Designing a helical minibinder against a lipoprotein

The chemical problem at this site is that greasy and charged groups sit side by side. One helical face of the target, a lipoprotein, mixes phenylalanine and isoleucine with aspartates, an arginine and several amides. A binder has to cover the hydrophobic parts without leaving the polar ones buried and unpartnered. All structures and outcomes here are computational predictions, and none has been measured experimentally.

Target sequence: MRIFLLILFISLASGCSTKYTNQSVTGKAFPAVTGQTLEENMVNIPADFNKEFTLLLVGYKQNSQFDIDRWLIGLDMTETKVDVYELPTIQGLFPKMFSTFIDNGMRAGIPKPLWKGVITIYEDGDKVQAFTGNESPNNARVLLLDKNGIIVYFYDEGFSVTALNELRDKLTTSN

Starting binder, 72 residues: SIEKLEEAIEFAENRIKMLERQYEAIEEYLEENGDDSEFAEELKEHQKYLEEMMKAYSDLVEELEEELEEAQ

The two are predicted to dock like this:
Amino acid sequence: MRIFLLILFISLASGCSTKYTNQSVTGKAFPAVTGQTLEENMVNIPADFNKEFTLLLVGYKQNSQFDIDRWLIGLDMTETKVDVYELPTIQGLFPKMFSTFIDNGMRAGIPKPLWKGVITIYEDGDKVQAFTGNESPNNARVLLLDKNGIIVYFYDEGFSVTALNELRDKLTTSN
Amino acid sequence: SIEKLEEAIEFAENRIKMLERQYEAIEEYLEENGDDSEFAEELKEHQKYLEEMMKAYSDLVEELEEELEEAQ
């Protein structure tokens, strides 16, 4: 029975994504979380970032990657100079035991020098989603952090040239 | 610039290759474990998203190729 199969999936997925209301986090500190690069190095966020600015492109679903890539292409085409990290966030769709499967798929598609620019959030994913909200999860959460981990630009409405130009203004006016 | 458009096209094409590899990895898992496994329905649903993503990047490549032709 289809209804029983749906109930079984919900019961087995005890990590069903909790819904969090979207919120702007400009002026707040990014929460302390840990992640792992494709080189399997652990990263403490934001504590391990020491540049004047760090840009985080956070994805809550695999389909968020298209929005992230529009941002990456836009940043490259405008020659915007900022340290950029992609933060895929694991939701309850794949248990942790599939983490190697996910990472191996990403490694196969990404040149090795870029592996340190991808930091996967495995265990702290709920903490990040609670912080920003997770409505419209196909849209990347775009966060510009200053050297203290304070968010000086936040955007969650899907890539646009206007949003990119607002980010670029933040990078130049903070001189 | 023509160089940046060519780089963006290559980037999008590499994303398509990555998605194809993920799709194939799920196919191999399903062949080895059968579609009665606990996660088979979630993985098949993920394959639908992979197909949608490959379509989106293919459309982006086509769009960028048109811009490249206009720049030449």
């Amino acid at each position: 029975m289809r209804i029983f199969l749906l109930i079984l999936f919900i019961s087995l997925a005890s990590g069903c994504s909790t819904k969090y209301t979207n919120q702007s986090v400009t002026g707040k500190a990014f929460p302390a979380v840990t992640g792992q690069t494709l080189e399997e190095n652990m990263v403490n966020i934001p504590a391990d970032f020491n540049k004047e600015f760090t840009l985080l492109l956070v994805g809550y679903k695999q389909n968020s990657q298209f929005d992230i890539d529009r941002w990456l292409i836009g940043l490259d085409m405008t020659e915007t100079k900022v340290d950029v990290y992609e933060l895929p966030t694991i939701q309850g769709l794949f248990p942790k035991m599939f983490s190697t499967f996910i990472d191996n798929g990403m490694r196969a598609g990404i040149p090795k020098p870029l592996w340190k620019g991808v930091i996967t959030i495995y265990e702290d994913g709920d903490k990040v989603q609670a912080f920003t909200g997770n409505e419209s999860p196909n849209n990347a959460r775009v966060l510009l952090l200053d050297k203290n981990g304070i968010i000086v630009y936040f955007y969650d409405e899907g890539f646009s040239v206007t949003a990119l130009n607002e980010l670029r203004d933040k990078l130049t006016t903070s001189n | 610039s023509i160089e940046k458009l060519e780089e963006a096209i290559e980037f999008a094409e590499n994303r398509i290759k990555m998605l194809e590899r993920q799709y194939e990895a799920i196919e191999e898992y399903l062949e080895e474990n059968g579609d009665d496994s606990e996660f088979a329905e979630e993985l098949k649903e993920h394959q639908k998203y992979l197909e949608e993503m490959m379509k989106a990047y293919s459309d982006l490549v086509e769009e960028l190729e048109e811009e490249l032709e206009e720049a030449q």

In the starting model, the binder's first helix forms salt bridges from K4 to target D76 and from R15 to target D69, with F11 lying over target D69 and I73. From the second helix, M53, A56, Y57 and L60 gather around target F66, and Y57 also hydrogen bonds to target D69 and the nearby backbone. Every mutation is in the binder, and each variant is built on and compared with the incumbent, the best design so far.

F39N, in the second helix, ranks about level with the starting design. The phenylalanine rests against target P95 and M97, whereas the asparagine variant cannot be placed reliably. The tie suggests that this hydrophobic contact contributes little, and the incumbent stays.

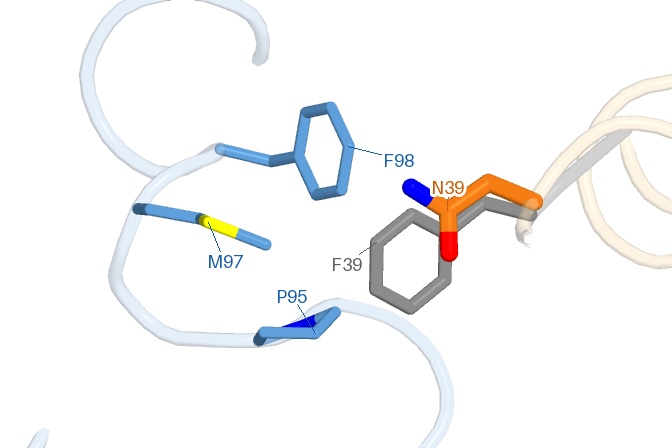
F39N near target P95, M97 and F98, with the variant laid onto the earlier pose; in close-ups the old side chain is gray, the new one orange and target residues blue. Dashes in these pictures mark polar contacts in a single prediction; the description keeps to bonds found in a majority of the models.

M18L, in the first helix, also leaves the ranking essentially unchanged. Methionine lies against target M106, while the shorter, branched leucine only grazes target A108 and G109. Either hydrophobic residue seems acceptable, and M18 is retained.

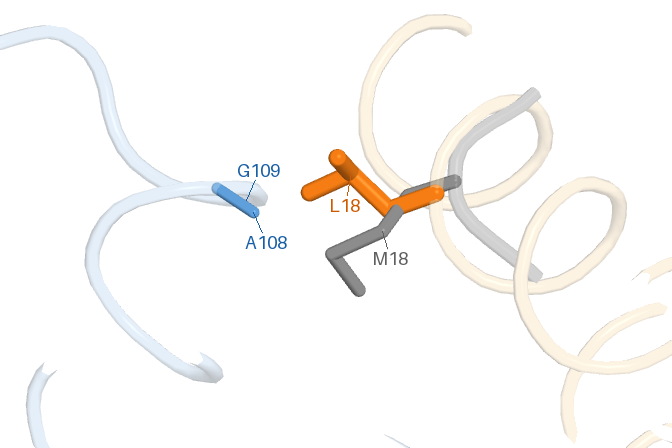
M18L beside target A108 and G109, with the old binder laid onto the new pose.

F11Y with H46F underperforms in silico. The pair adds a hydroxyl to the ring covering target D69 and I73 and removes the histidine that hydrogen bonds to target Q62. Either change could be costly, but the docking is too uncertain to say which.

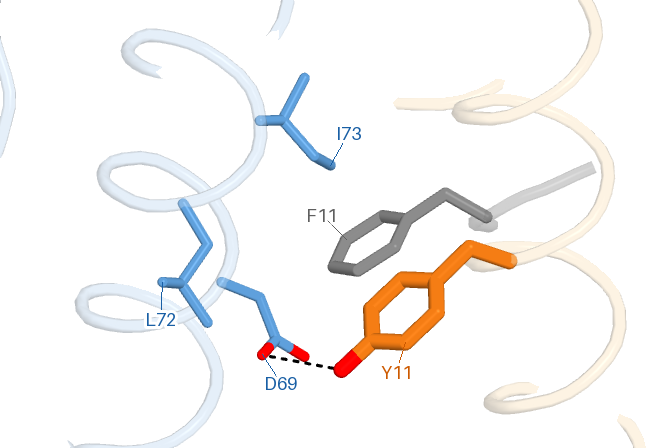
F11Y with target D69, L72 and I73.

A8T ranks lower. The first-helix alanine makes glancing contact with target I73, and the threonine variant has no dependable bound model. A beta-branched residue may crowd this spot or weaken the helix, so alanine stays.

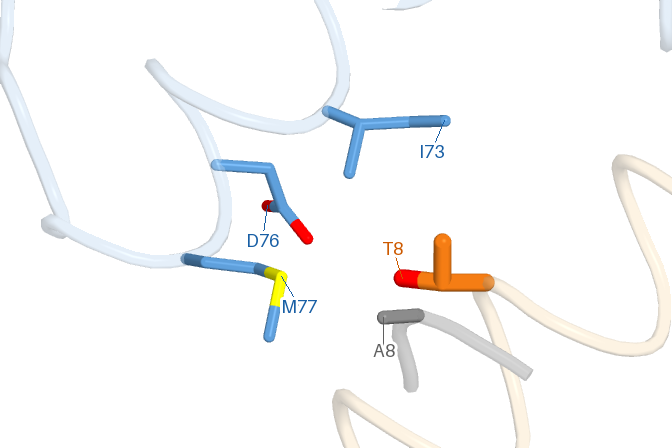
A8T with target I73, D76 and M77.

With R15Y, the design falls below the incumbent. Arginine lies along target D69 and pairs with its charge, which a neutral tyrosine cannot do. Losing that salt bridge is a plausible cause, though the new binding mode is unresolved.

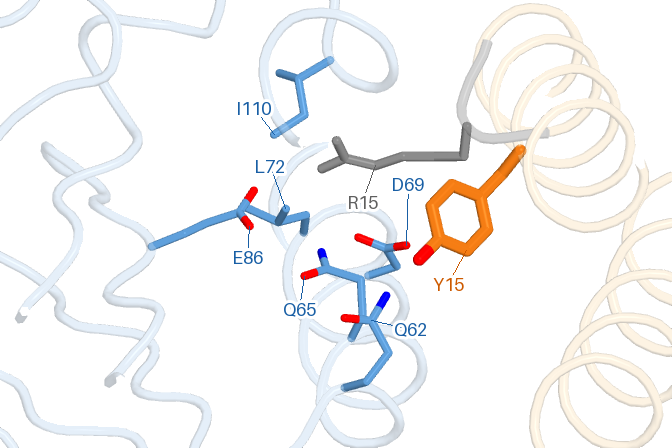
R15Y amid target Q62, Q65, D69, L72, E86 and I110.

R15E ranks lower too. It replaces the positive partner of target D69 with another carboxylate, so repulsion is a reasonable inference, although the model gives no trustworthy placement. R15 remains.

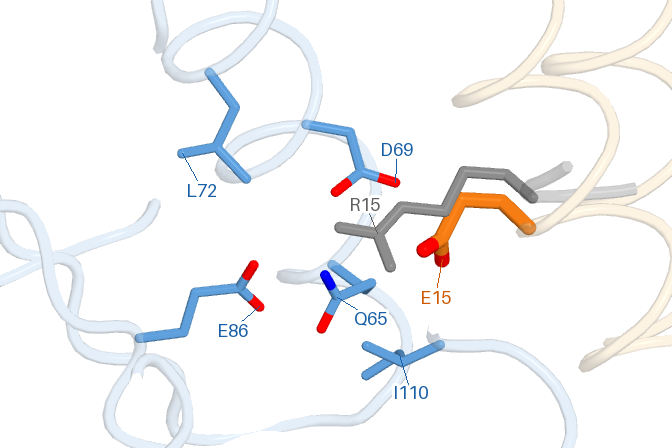
R15E amid target Q65, D69, L72, E86 and I110.

F39I performs about the same as the incumbent and is not kept. The binder repositions, and isoleucine finds no consistent partner to replace target P95 and M97. With both a polar and an aliphatic replacement tolerated, the ring at 39 looks dispensable.

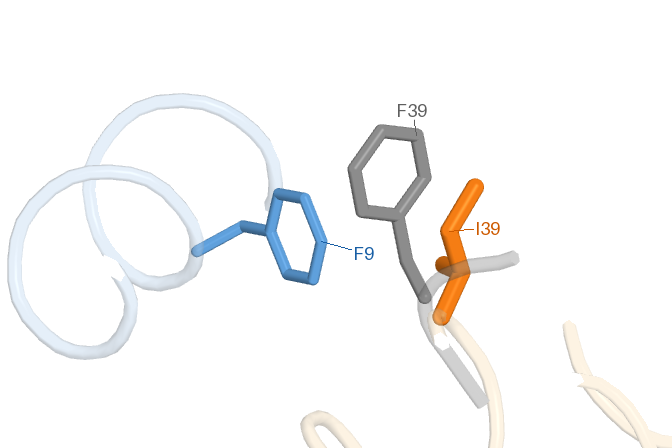
F39I and target F9, with the old binder laid onto the new pose.

A56Q outperforms the starting design in silico and becomes the incumbent. Both residues contact target F66 from the second helix, but binder M53 now loses its own contact with that ring. The longer glutamine may cover the ring's edge better while keeping a polar tip available to water.

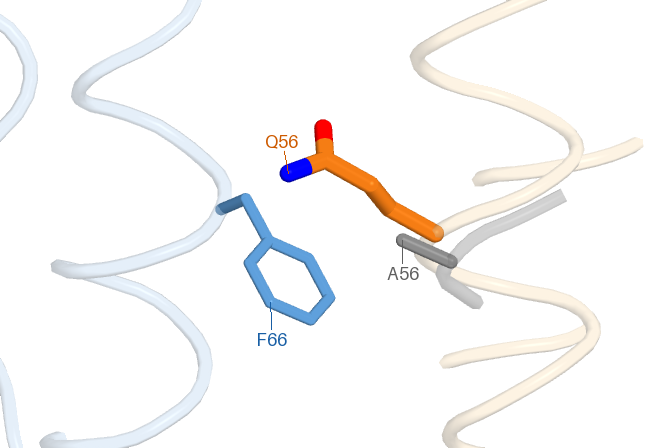
A56Q against target F66.

R15K produces no appreciable change in rank. The binder shifts, but lysine preserves the salt bridge to target D69. Given the tyrosine and glutamate results, positive charge appears to matter more than the particular side chain. The incumbent keeps arginine.

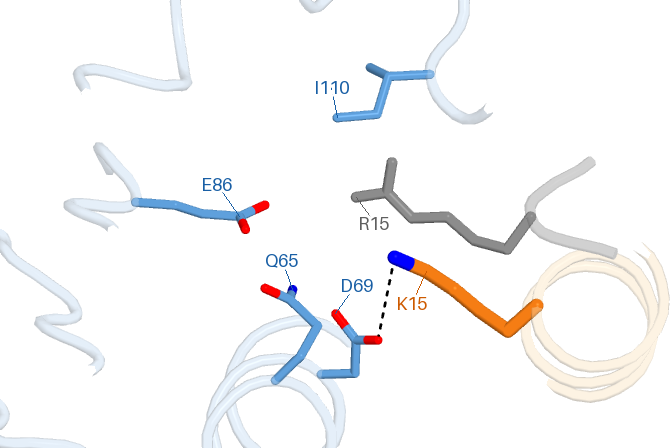
R15K with target Q65, D69, E86 and I110.

E24D together with H46N ranks higher, and both are carried forward. Position 24, in the first helix, has no persistent target contact before or after. H46 only brushes target Q62 in the preceding model, whereas N46 meets target F9 as the binder resettles. Binder Q22 also reaches target F9, and binder I26 reaches target L6. These contacts with the target's hydrophobic N-terminal stretch may help, but neither mutation can be credited alone.

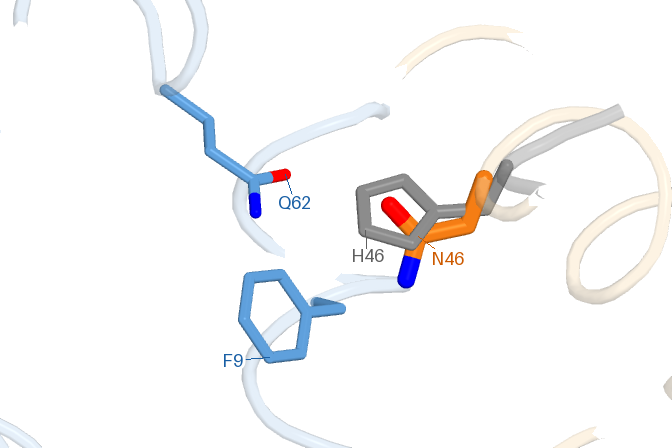
H46N near target F9 and Q62, with the old binder laid onto the new pose.

N46I underperforms the new incumbent in silico. Isoleucine keeps the contact with target F9 and adds target I10, but the binder moves. Binder M18 leaves target G109, and binder A25 and E28 lose target R2, the latter giving up a salt bridge. A better hydrophobic match locally seems to cost more elsewhere, so N46 stays.

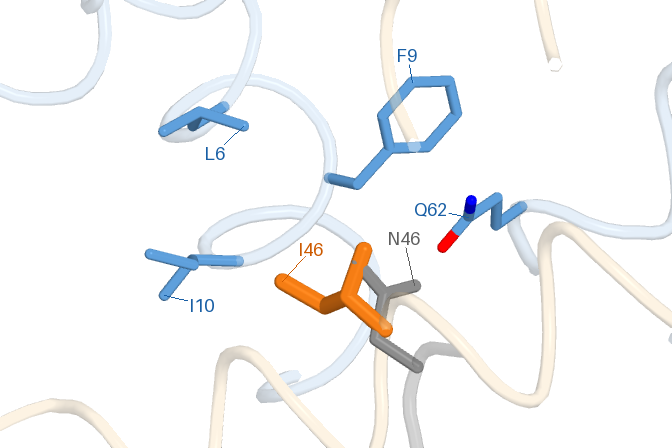
N46I with target L6, F9, I10 and Q62.

The combination of Y29M, M53L and Y57V ranks far lower. In the incumbent, Y29 touches target L6, M53 lies across target Q62 and N63, and Y57 contacts target F66 while hydrogen bonding to target D69. Valine has neither tyrosine's reach nor its hydroxyl, making Y57V a natural suspect. With simultaneous changes and no credible docked structure, that is only a guess.

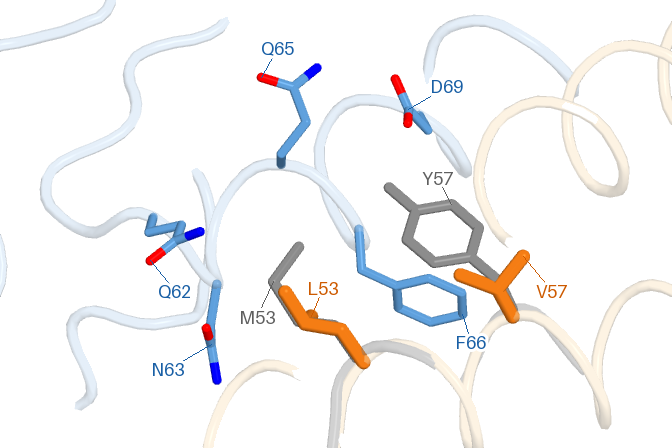
M53L and Y57V with target Q62, N63, Q65, F66 and D69, the variant laid onto the earlier pose.

I26V plus L60I also drops far down the ranking. I26 contacts target L6 and L60 sits against target F66 and R70, but the variant's arrangement is uncertain. Valine shortens one side chain, and isoleucine moves the other's branch toward the backbone. Shape may therefore matter even when hydrophobicity is conserved, though the two effects cannot be separated.

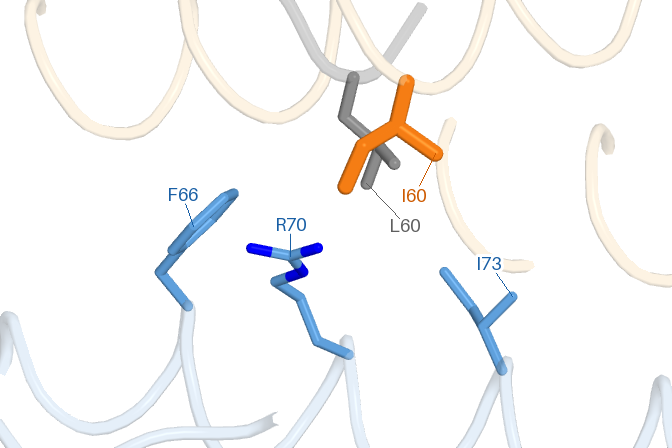
L60I with target F66, R70 and I73.

K4V, near the start of the first helix, ranks far below the incumbent. Valine still touches target D76 and M77, but it cannot form lysine's salt bridge to D76. As the binder slides, its E42 picks up target L12, while its L5, Q22 and A25 lose target M77, F9 and R2 respectively. The charge pair probably helps hold the whole helix in register, and K4 is retained.

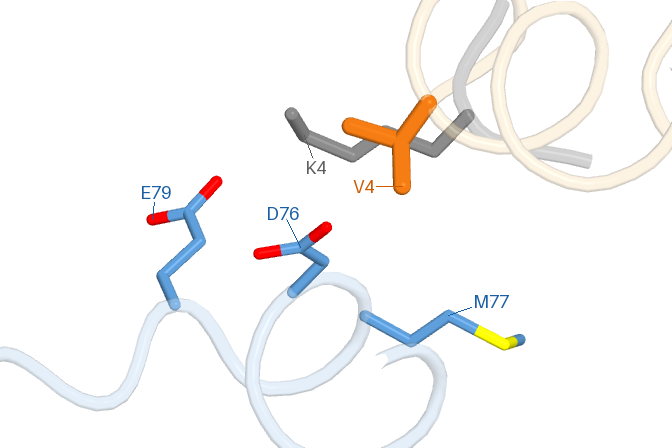
K4V with target D76, M77 and E79.

Y49E ranks higher and takes over as incumbent. The second-helix tyrosine leans on target A13 and N63, while glutamate only skims target K61, Q62 and N63. Binder A25, I26 and E42 also lose target R2, L6 and I10 respectively. These losses do not explain the gain, though a carboxylate may suit the lysine and amides here better than a bulky ring does.

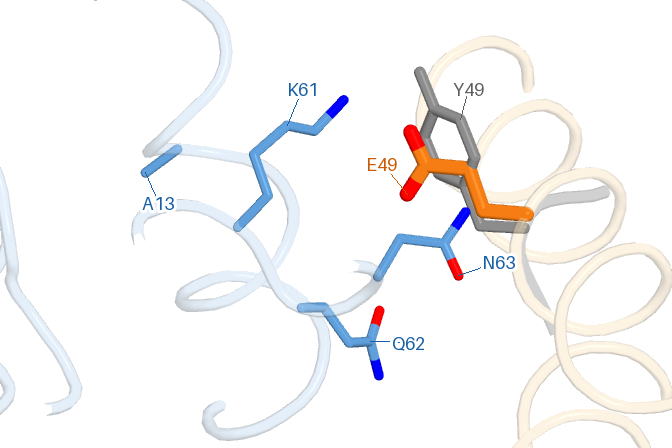
Y49E with target A13, K61, Q62 and N63.

Combining R15K, E42K and E52K outperforms that design in silico, and all three are adopted. K15 keeps the salt bridge to target D69 but lacks arginine's contact with target Q65. In the second helix, position 42 stays without a stable partner and position 52 still just brushes target N63. The new hydrogen bonds appear elsewhere, from binder E49 and Q56 to target N63. R15K alone was neutral in an earlier background, so reducing the binder's negative charge may be what helps, but no variant isolates this.

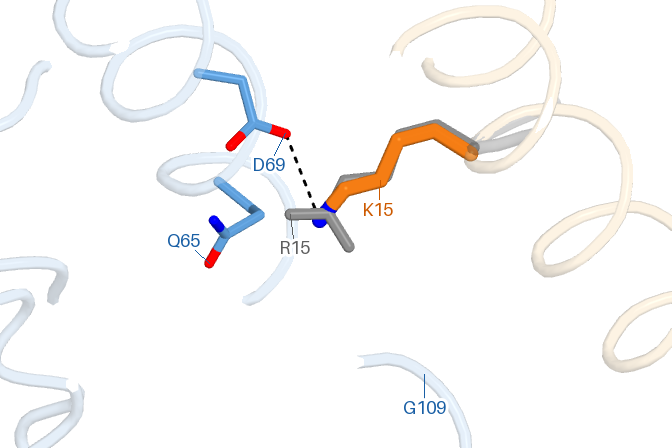
R15K with target Q65, D69 and G109.

K52I comes out roughly even, leaving K52 in place. Both side chains make only marginal contact with target N63, and the hydrogen bond from binder E49 to that residue disappears. Neither that bond nor a positive charge at 52 seems essential by itself.

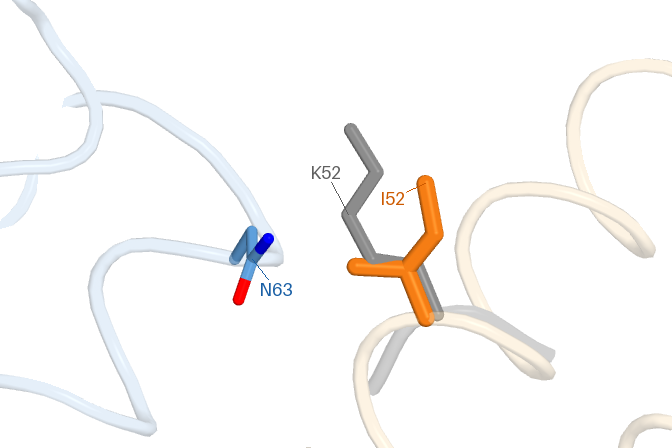
K52I beside target N63.

K15W, L43P and E63L together rank far lower. They remove the salt bridges from binder K15 to target D69 and from binder E63 to target R70. L43 has no regular target contact, but proline there is likely to disrupt the second helix. No reliable complex emerges, and any of these changes could be responsible.

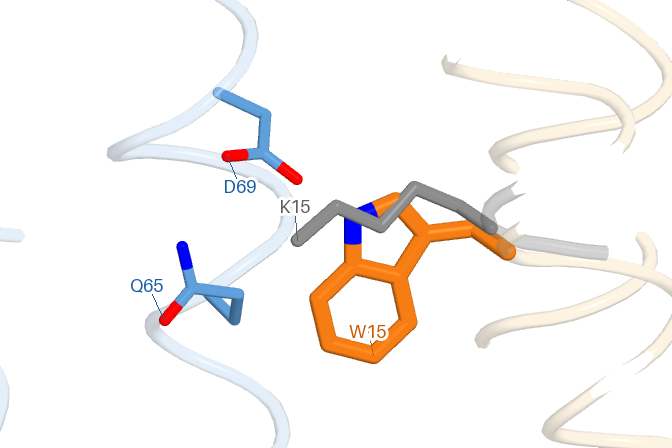
K15W with target Q65 and D69.

The best design overall is thus the incumbent carrying R15K, E24D, E42K, H46N, Y49E, E52K and A56Q. It ranks far higher than the start, and its interface is predicted with confidence.

Its sequence: SIEKLEEAIEFAENKIKMLERQYDAIEEYLEENGDDSEFAEKLKENQKELEKMMKQYSDLVEELEEELEEAQ

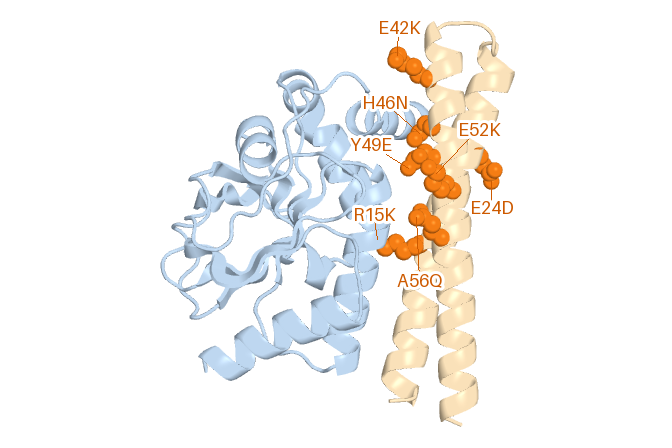
The final complex, with the target pale blue, the binder pale orange and side chains that differ from the start as orange spheres.

The predictions favor a binder that matches the target's charges while covering its hydrophobic patches. The clearest preferences are lysine at binder position 4 for target D76 and lysine or arginine at 15 for target D69. Between them, a small A8 and an aromatic F11 cover target I73, with L5 against target M77. On the second helix, Q56, Y57 and L60 surround target F66, Y57 hydrogen bonds to target D69, and E63 pairs with target R70. Of those second-helix residues, only Q56 has support from a single mutation.

Around target Q62 and N63, the models favor polar side chains: binder N46 hydrogen bonds to the former and E49 and Q56 to the latter, with M53 alongside. Binder positions 18, 39 and 52 look more forgiving. The changes to avoid, on these predictions, are removing the positive charges facing the aspartates, putting threonine at 8, and chasing hydrophobic contact at 46. Reshaping Y57 or L60 and putting proline in a helix also look risky, although that evidence comes only from combined mutations.